User: The target is a PAAR motif-containing protein from Paludibacterium: MTTAQPYYLATIGSRTRRGGTVVTASSGMELIARVGDKVRYPDGSETEIVSGAGSLLLIAGRPAAIVGSELANGDRIVTTTQTSCAVMPEGKRAVGFLDPAYLGH

The starting nanobody, numbered sequentially, is: QVKLEESGGGLVQAGGSLRLSCAASGSTSSIIELGWFRQAPGKEREFVADINLEDGSPYYADSVKGRFTIYRDNYKNTVYLQMNSLKPEDTAVYYCNAVTENYVQMYWGQGTQVTVSS

Predicted complex (target, then binder):
């Protein structure tokens, strides 16, 4: 059975596997993060989100970040602060879904 | 479901070594990363190390870099953490962690105690 799985959008406050926190996002709607937004670690270092929803959802030309998004240092987003907004890559994966090479076009 | 069992914890004097093992069973074909976290009493669980199961690339927290080595065996369902030059601040319960390809699922072991005496 092919069951579509929701991938919830990441937000400011989303946590990463290696202990980072998303600290930037789009303005407005629930502070949703996107590819290119920043994650900060307790030691003050930062990295950036490099993959997301691909063509399923663009926010101001950049893919939305999701639970499962990869960071430039190989870390991953594992939590979010909301459960209302998700993408569902039904059947075939959408263009650029969880693909760090996808730039929004 | 994925099941993780840690072993290899114990009591060791500062400067000593231990090797932790994490054996994965169940639906293991979906696992893409295995790693180790630790939690000392009264502190939050913190990342120690992980390894990408496709290419074998390890990554380490700064506090353990150069002292700890994560590696997998040839059967990829077991990951090891070699801990050298142990310090009292390494004392914690060490947890194995798995991430599956769908990224909405993380699995945790029950933990193994590591105690480093001065």
């Amino acid at each position: 059975m092919t069951t579509a799985q929701p991938y919830y959008l990441a937000t400011i406050g989303s946590r990463t596997r290696r202990g980072g926190t998303v600290v930037t996002a789009s303005s407005g709607m629930e502070l949703i993060a996107r590819v290119g937004d920043k994650v900060r670690y307790p030691d003050g270092s930062e990295t950036e989100i490099v993959s997301g929803a691909g063509s399923l959802l663009l926010i101001a030309g950049r893919p939305a970040a999701i639970v499962g998004s990869e960071l430039a240092n190989g870390d991953r987003i594992v939590t979010t602060t909301q459960t209302s907004c998700a993408v569902m890559p039904e059947g075939k994966r959408a263009v650029g879904f969880l693909d760090p090479a996808y730039l929004g076009h | 479901q994925v099941k993780l069992e840690e072993s290899g914890g114990g009591l060791v004097q500062a400067g000593g070594s231990l090797r932790l093992s994490c054996a994965a069973s169940g639906s293991t074909s979906s696992i893409i990363e295995l790693g180790w976290f630790r939690q000392a009493p009264g502190k939050e669980r913190e990342f120690v190390a992980d390894i990408n199961l496709e290419d074998g690339s390890p990554y380490y927290a700064d506090s353990v870099k150069g002292r700890f080595t994560i590696y997998r065996d040839n059967y990829k369902n077991t990951v090891y953490l070699q801990m050298n030059s142990l310090k009292p601040e390494d004392t914690a319960v060490y947890y194995c962690n798995a991430v599956t390809e769908n990224y909405v699922q993380m699995y945790w072991g029950q933990g193994t105690q590591v105690t480093v005496s001065s």

Expert: All structures and outcomes here are model predictions, untested by experiment.

User: Does swapping the binder's aspartate 50 to tryptophan and valine 99 to tyrosine improve binding?

Expert: No, predicted binding worsens. Neither this candidate nor the starting design has a reliable pose, so contacts cannot explain why. The start remains the baseline.

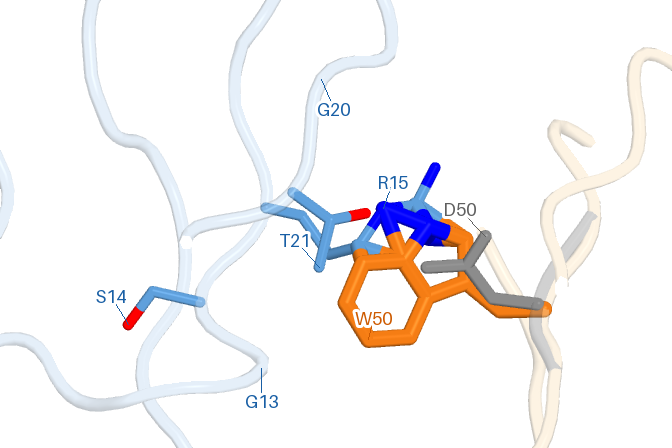
Aspartate 50 (gray, overlaid on the new pose) to tryptophan (orange), with target Ser14, Arg15 and Thr21 (blue). Throughout, dashed lines are the polar contacts of just the one model drawn; only those that persist from model to model count as bonds in the text.

User: Identify the impact of asparagine 97 to tyrosine and asparagine 102 to threonine.

Expert: Predicted binding strength decreases. Both swaps lie in CDR3, but the binder's placement stays too uncertain to suggest a cause.

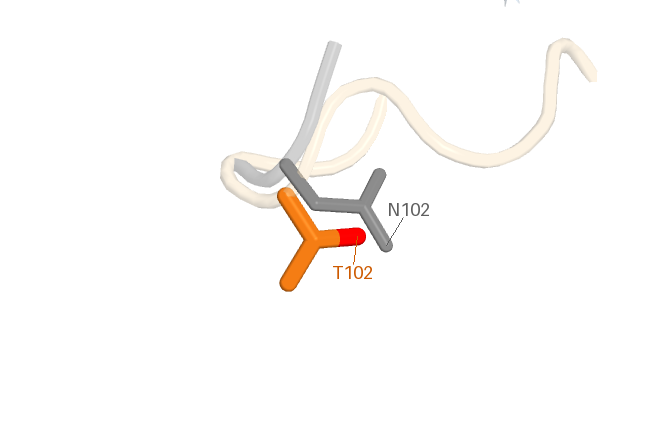
Asparagine 102 to threonine, overlaid, with no target residue nearby.

User: Briefly: glycine 35 to leucine, tyrosine 59 to asparagine, and binding?

Expert: These CDR1 and CDR2 swaps are predicted to impair it, again without dependable contacts to interpret.

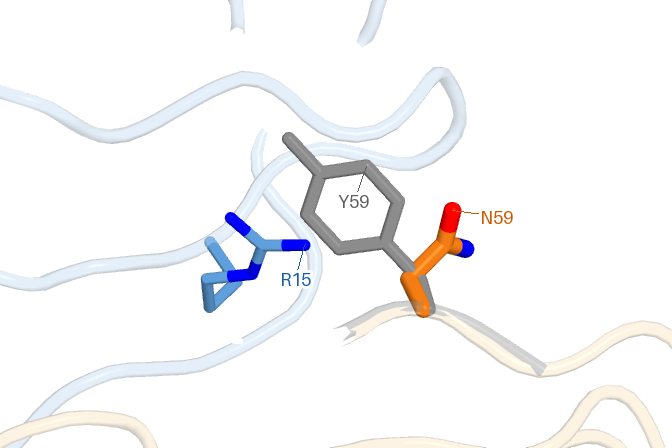
Tyrosine 59 to asparagine, overlaid, with target Arg15.

User: Does the binder bind better with leucine 34 to isoleucine and valine 104 to leucine?

Expert: Yes, better in the model, making this the baseline. A credible pose emerges: Leu104 in CDR3 rests against target Gln5 and Tyr7, while Ile34 in CDR1 grazes target Arg17. Leucine's longer reach may help, though neither swap is tested alone.

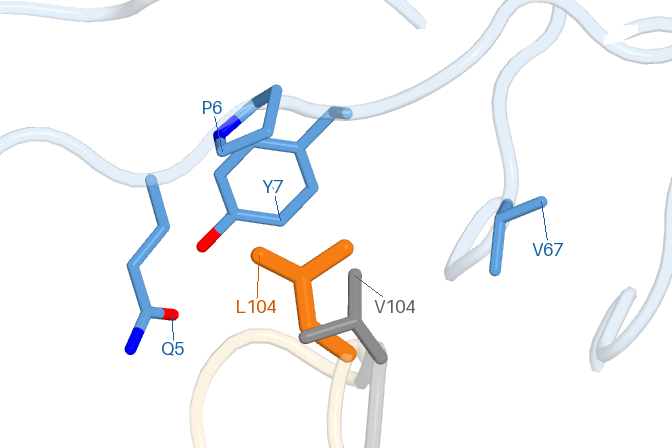
Valine 104 to leucine, with target Gln5, Pro6, Tyr7 and Val67.

User: Do glycine 35 to serine and aspartate 50 to serine confer improved recognition?

Expert: No, predicted recognition worsens sharply, and the pose becomes uncertain. In the baseline, binder Gly35 brushes target Arg17, and binder Asp50 forms salt bridges with target Arg17 and Arg18. Neutral serine probably cannot replace that charge pairing.

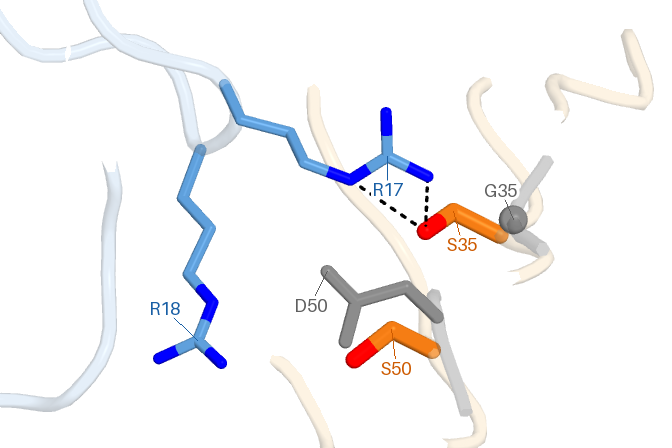
Aspartate 50 and glycine 35 to serine, with target Arg17 and Arg18.

User: Give me a call on isoleucine 32 to glutamate and aspartate 50 to lysine: keep, cut, or indifferent?

Expert: Cut; computed binding is far worse, with no settled pose. Binder Ile32 has no lasting contact to lose, but lysine at 50 brings positive charge toward two target arginines, plausibly repelling them.

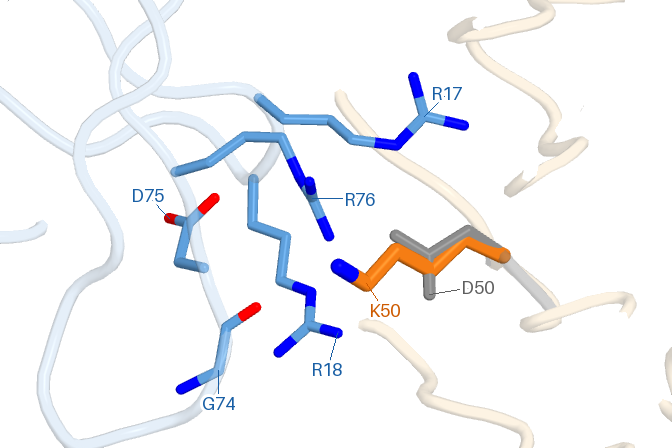
Aspartate 50 to lysine, overlaid on the baseline pose, with target Arg17 and Arg18.

User: Do aspartate 50 to glutamine, tyrosine 103 to aspartate and leucine 104 to isoleucine improve binding?

Expert: No, they make predicted binding much worse and the placement unreliable. They remove the binder's charge at 50 and its ring against target Gly68 and Arg76, and reshape the side chain meeting target Gln5 and Tyr7. Any of these could contribute.

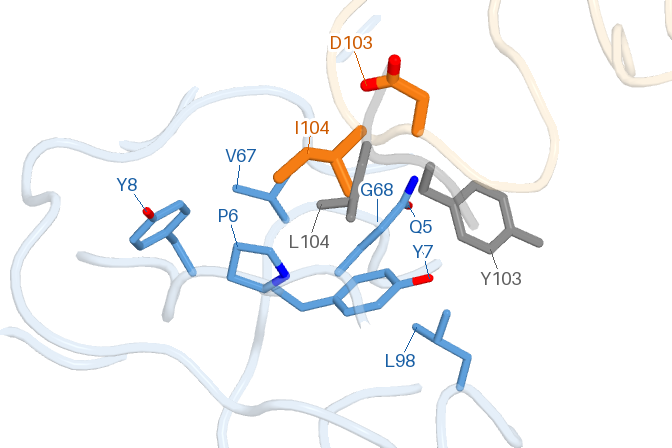
Leucine 104 to isoleucine and tyrosine 103 to aspartate, overlaid, with target Gln5, Tyr7 and Gly68.

User: Identify the impact of aspartate 50 to asparagine and tyrosine 59 to valine.

Expert: Expected binding strength falls steeply, leaving no trustworthy pose. Asparagine keeps aspartate's shape without its charge, and valine lacks the ring that binder Tyr59 lays against target Arg18. Both losses may matter.

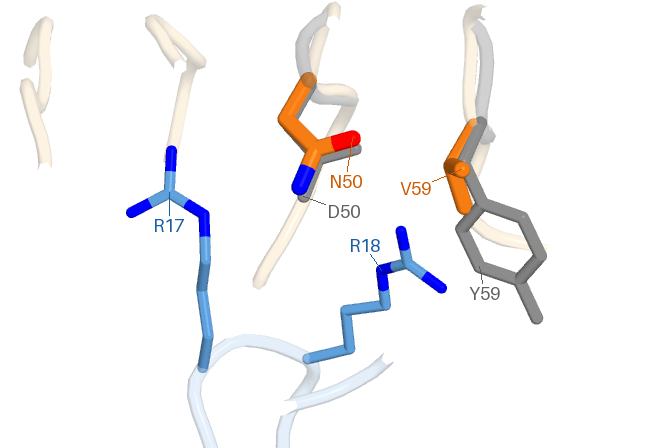
Tyrosine 59 to valine and aspartate 50 to asparagine, overlaid, with target Arg17 and Arg18.

User: Briefly: tyrosine 59 to arginine, tyrosine 103 to arginine, and binding?

Expert: They severely impair it in the model, and the pose is unresolved. These tyrosines lie against target Arg18 and Arg76 respectively, so the replacements probably crowd like charges together.

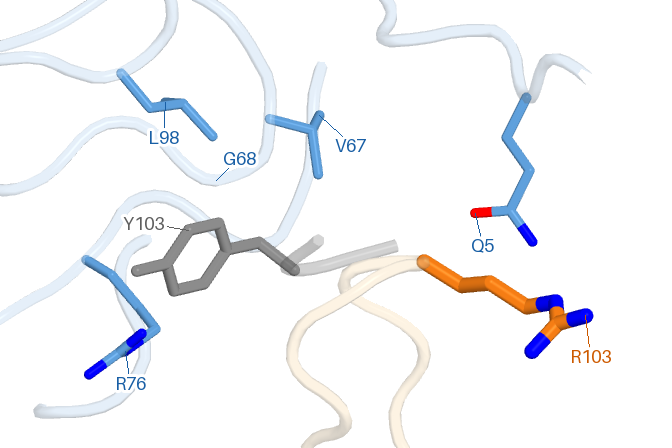
Tyrosine 103 to arginine, overlaid, with target Gly68, Arg76 and Leu98.

User: Does the binder bind better with valine 99 to aspartate and tyrosine 103 to proline?

Expert: Yes, it is predicted to, and both join the baseline. Binder Asp99 keeps valine's contact with target Arg17 and adds a salt bridge to target Arg76. Binder Pro103 meets target Gly68 and Leu98, where tyrosine meets Gly68 and Arg76, and binder Leu104 gains target Val67. Charge pairing and nonpolar packing may both help.

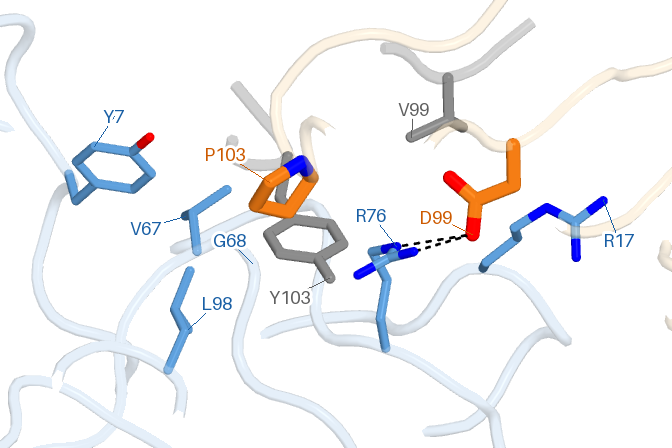
Tyrosine 103 to proline and valine 99 to aspartate, with target Arg17, Gly68, Arg76 and Leu98.

User: Do tyrosine 59 to glutamate and proline 103 to aspartate confer improved recognition?

Expert: No, modelled recognition worsens greatly, with no clear pose. Even near arginines, acids apparently cannot replace both tyrosine's packing against target Arg18 and proline's against target Gly68 and Leu98.

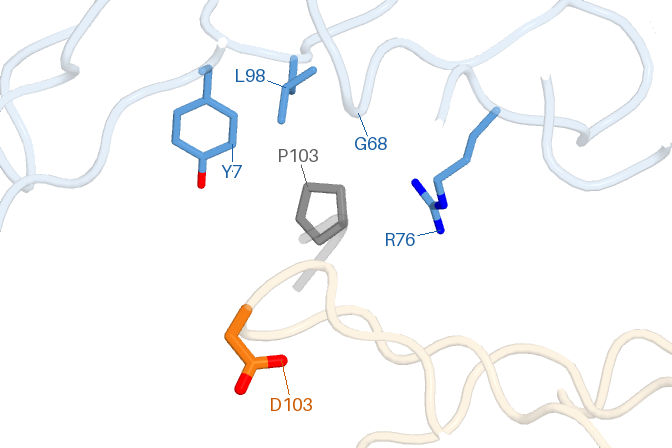
Proline 103 to aspartate, overlaid, with target Gly68, Arg76 and Leu98.

User: Your call on isoleucine 32 to aspartate and tyrosine 59 to arginine: keep, cut, or indifferent?

Expert: Cut; predicted binding drops heavily and the placement is doubtful. Binder Ile32 has no stable partner, so the likelier cause is replacing the ring beside target Arg18 with a positive charge.

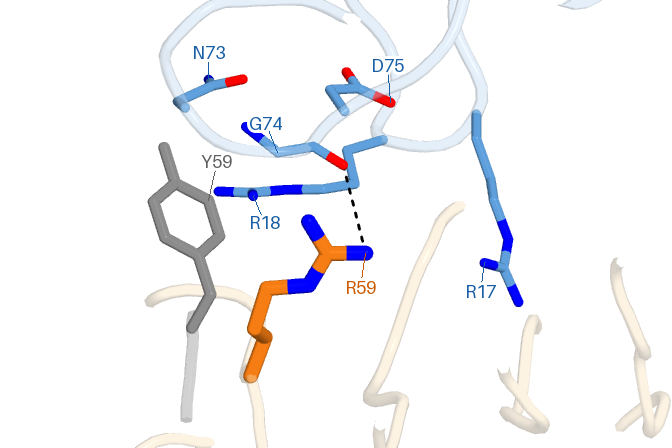
Tyrosine 59 to arginine, with target Arg17, Arg18 and Asn73.

User: Do isoleucine 32 to arginine, glutamate 33 to threonine and glutamine 105 to tyrosine improve binding?

Expert: Yes, predicted binding improves, giving a new baseline. Two previously unengaged binder positions find partners: Arg32 forms a salt bridge with Glu70 on a target strand, and Tyr105 hydrogen-bonds to target Gln5. These gains seem to outweigh the costs: binder Arg32 sits near positive target Arg76, and binder Thr33 only skims target Arg17, giving up glutamate's salt bridges to it and Arg18.

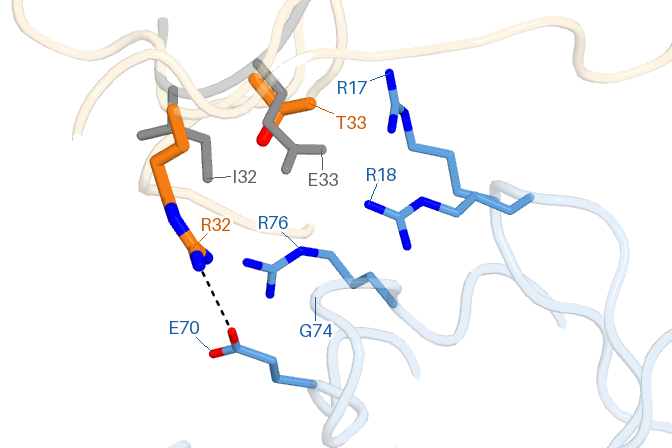
Glutamate 33 to threonine and isoleucine 32 to arginine, with target Arg17, Arg18, Glu70 and Arg76.

User: Identify the impact of aspartate 50 to tyrosine and asparagine 102 to histidine.

Expert: Computed binding strength decreases sharply, with no convincing pose. Binder Asn102 only grazes target Tyr7, so suspicion falls on losing the salt bridges from position 50.

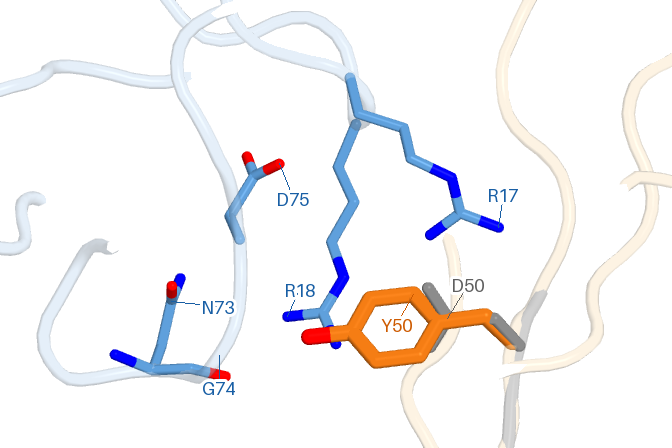
Aspartate 50 to tyrosine, overlaid, with target Arg17 and Arg18.

User: Briefly: tyrosine 59 to lysine, proline 103 to isoleucine, and binding?

Expert: They are expected to impair it. Binder Lys59 still lies against target Arg18, and binder Ile103 keeps proline's current contacts with target Gly68, Arg76 and Leu98 while adding Tyr7. Contacts alone don't explain the decline; charge repulsion or lost loop rigidity might.

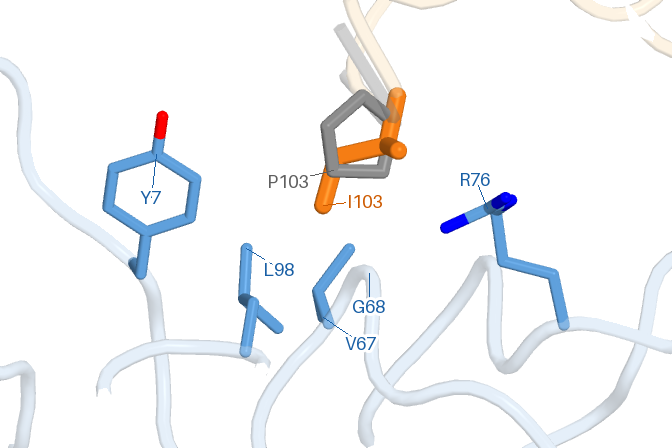
Proline 103 to isoleucine, with target Tyr7, Gly68, Arg76 and Leu98.

User: Does the binder bind better with leucine 53 to tryptophan and methionine 106 to aspartate?

Expert: Yes, better by prediction, and both are kept. Binder position 53 has no persistent contact before or after, and 106 loses methionine's packing against target Arg17. Elsewhere, binder Arg32 gains a hydrogen bond to target Gly74's backbone and packing against target Arg76, while binder Asn97's backbone hydrogen-bonds to target Arg17. The benefit may be indirect.

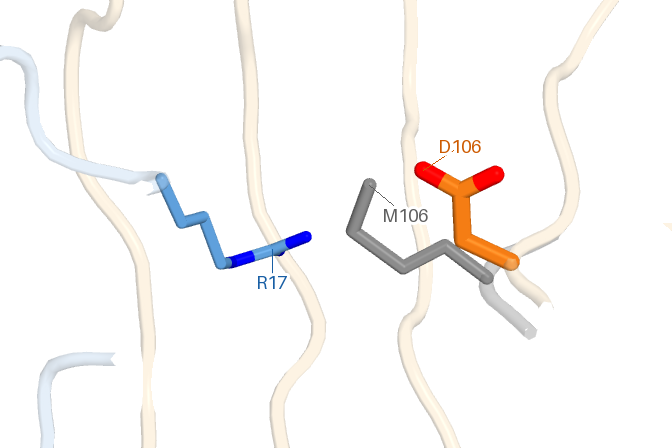
Methionine 106 to aspartate, with target Arg17.

User: Which design is best overall?

Expert: That last candidate, with far better predicted binding than the start and a moderately confident interface: QVKLEESGGGLVQAGGSLRLSCAASGSTSSIRTIGWFRQAPGKEREFVADINWEDGSPYYADSVKGRFTIYRDNYKNTVYLQMNSLKPEDTAVYYCNADTENPLYDYWGQGTQVTVSS

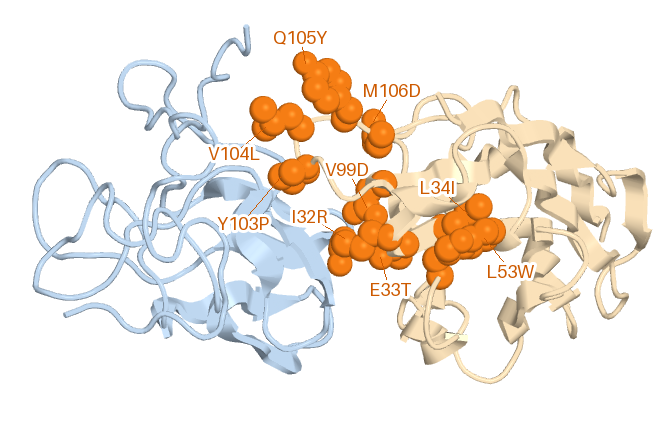
The final complex, with the target pale blue, the binder pale orange and changed side chains as orange spheres.

User: What does this target want from a binder?

Expert: The predictions favor well-placed acids facing its arginines: binder Asp50 against target Arg17 and Arg18, and binder Asp99 against target Arg76. Aromatic rings flank the first pair, with binder Tyr59 and framework Phe47 on target Arg18, and framework Phe37 on target Arg17.

In CDR3, they favor nonpolar Pro103 against target Gly68 and Arg76, Leu104 against target Gln5 and Tyr7, and hydrogen bonds from binder Asn97, Tyr105 and the Thr100 backbone. Positive charge suits binder position 32, within reach of target Glu70.

Avoid replacing binder Asp50 or Tyr59, or putting a charge at 103. Every such candidate has worse predicted binding, although the swaps always come in combination, so each position's share remains an inference.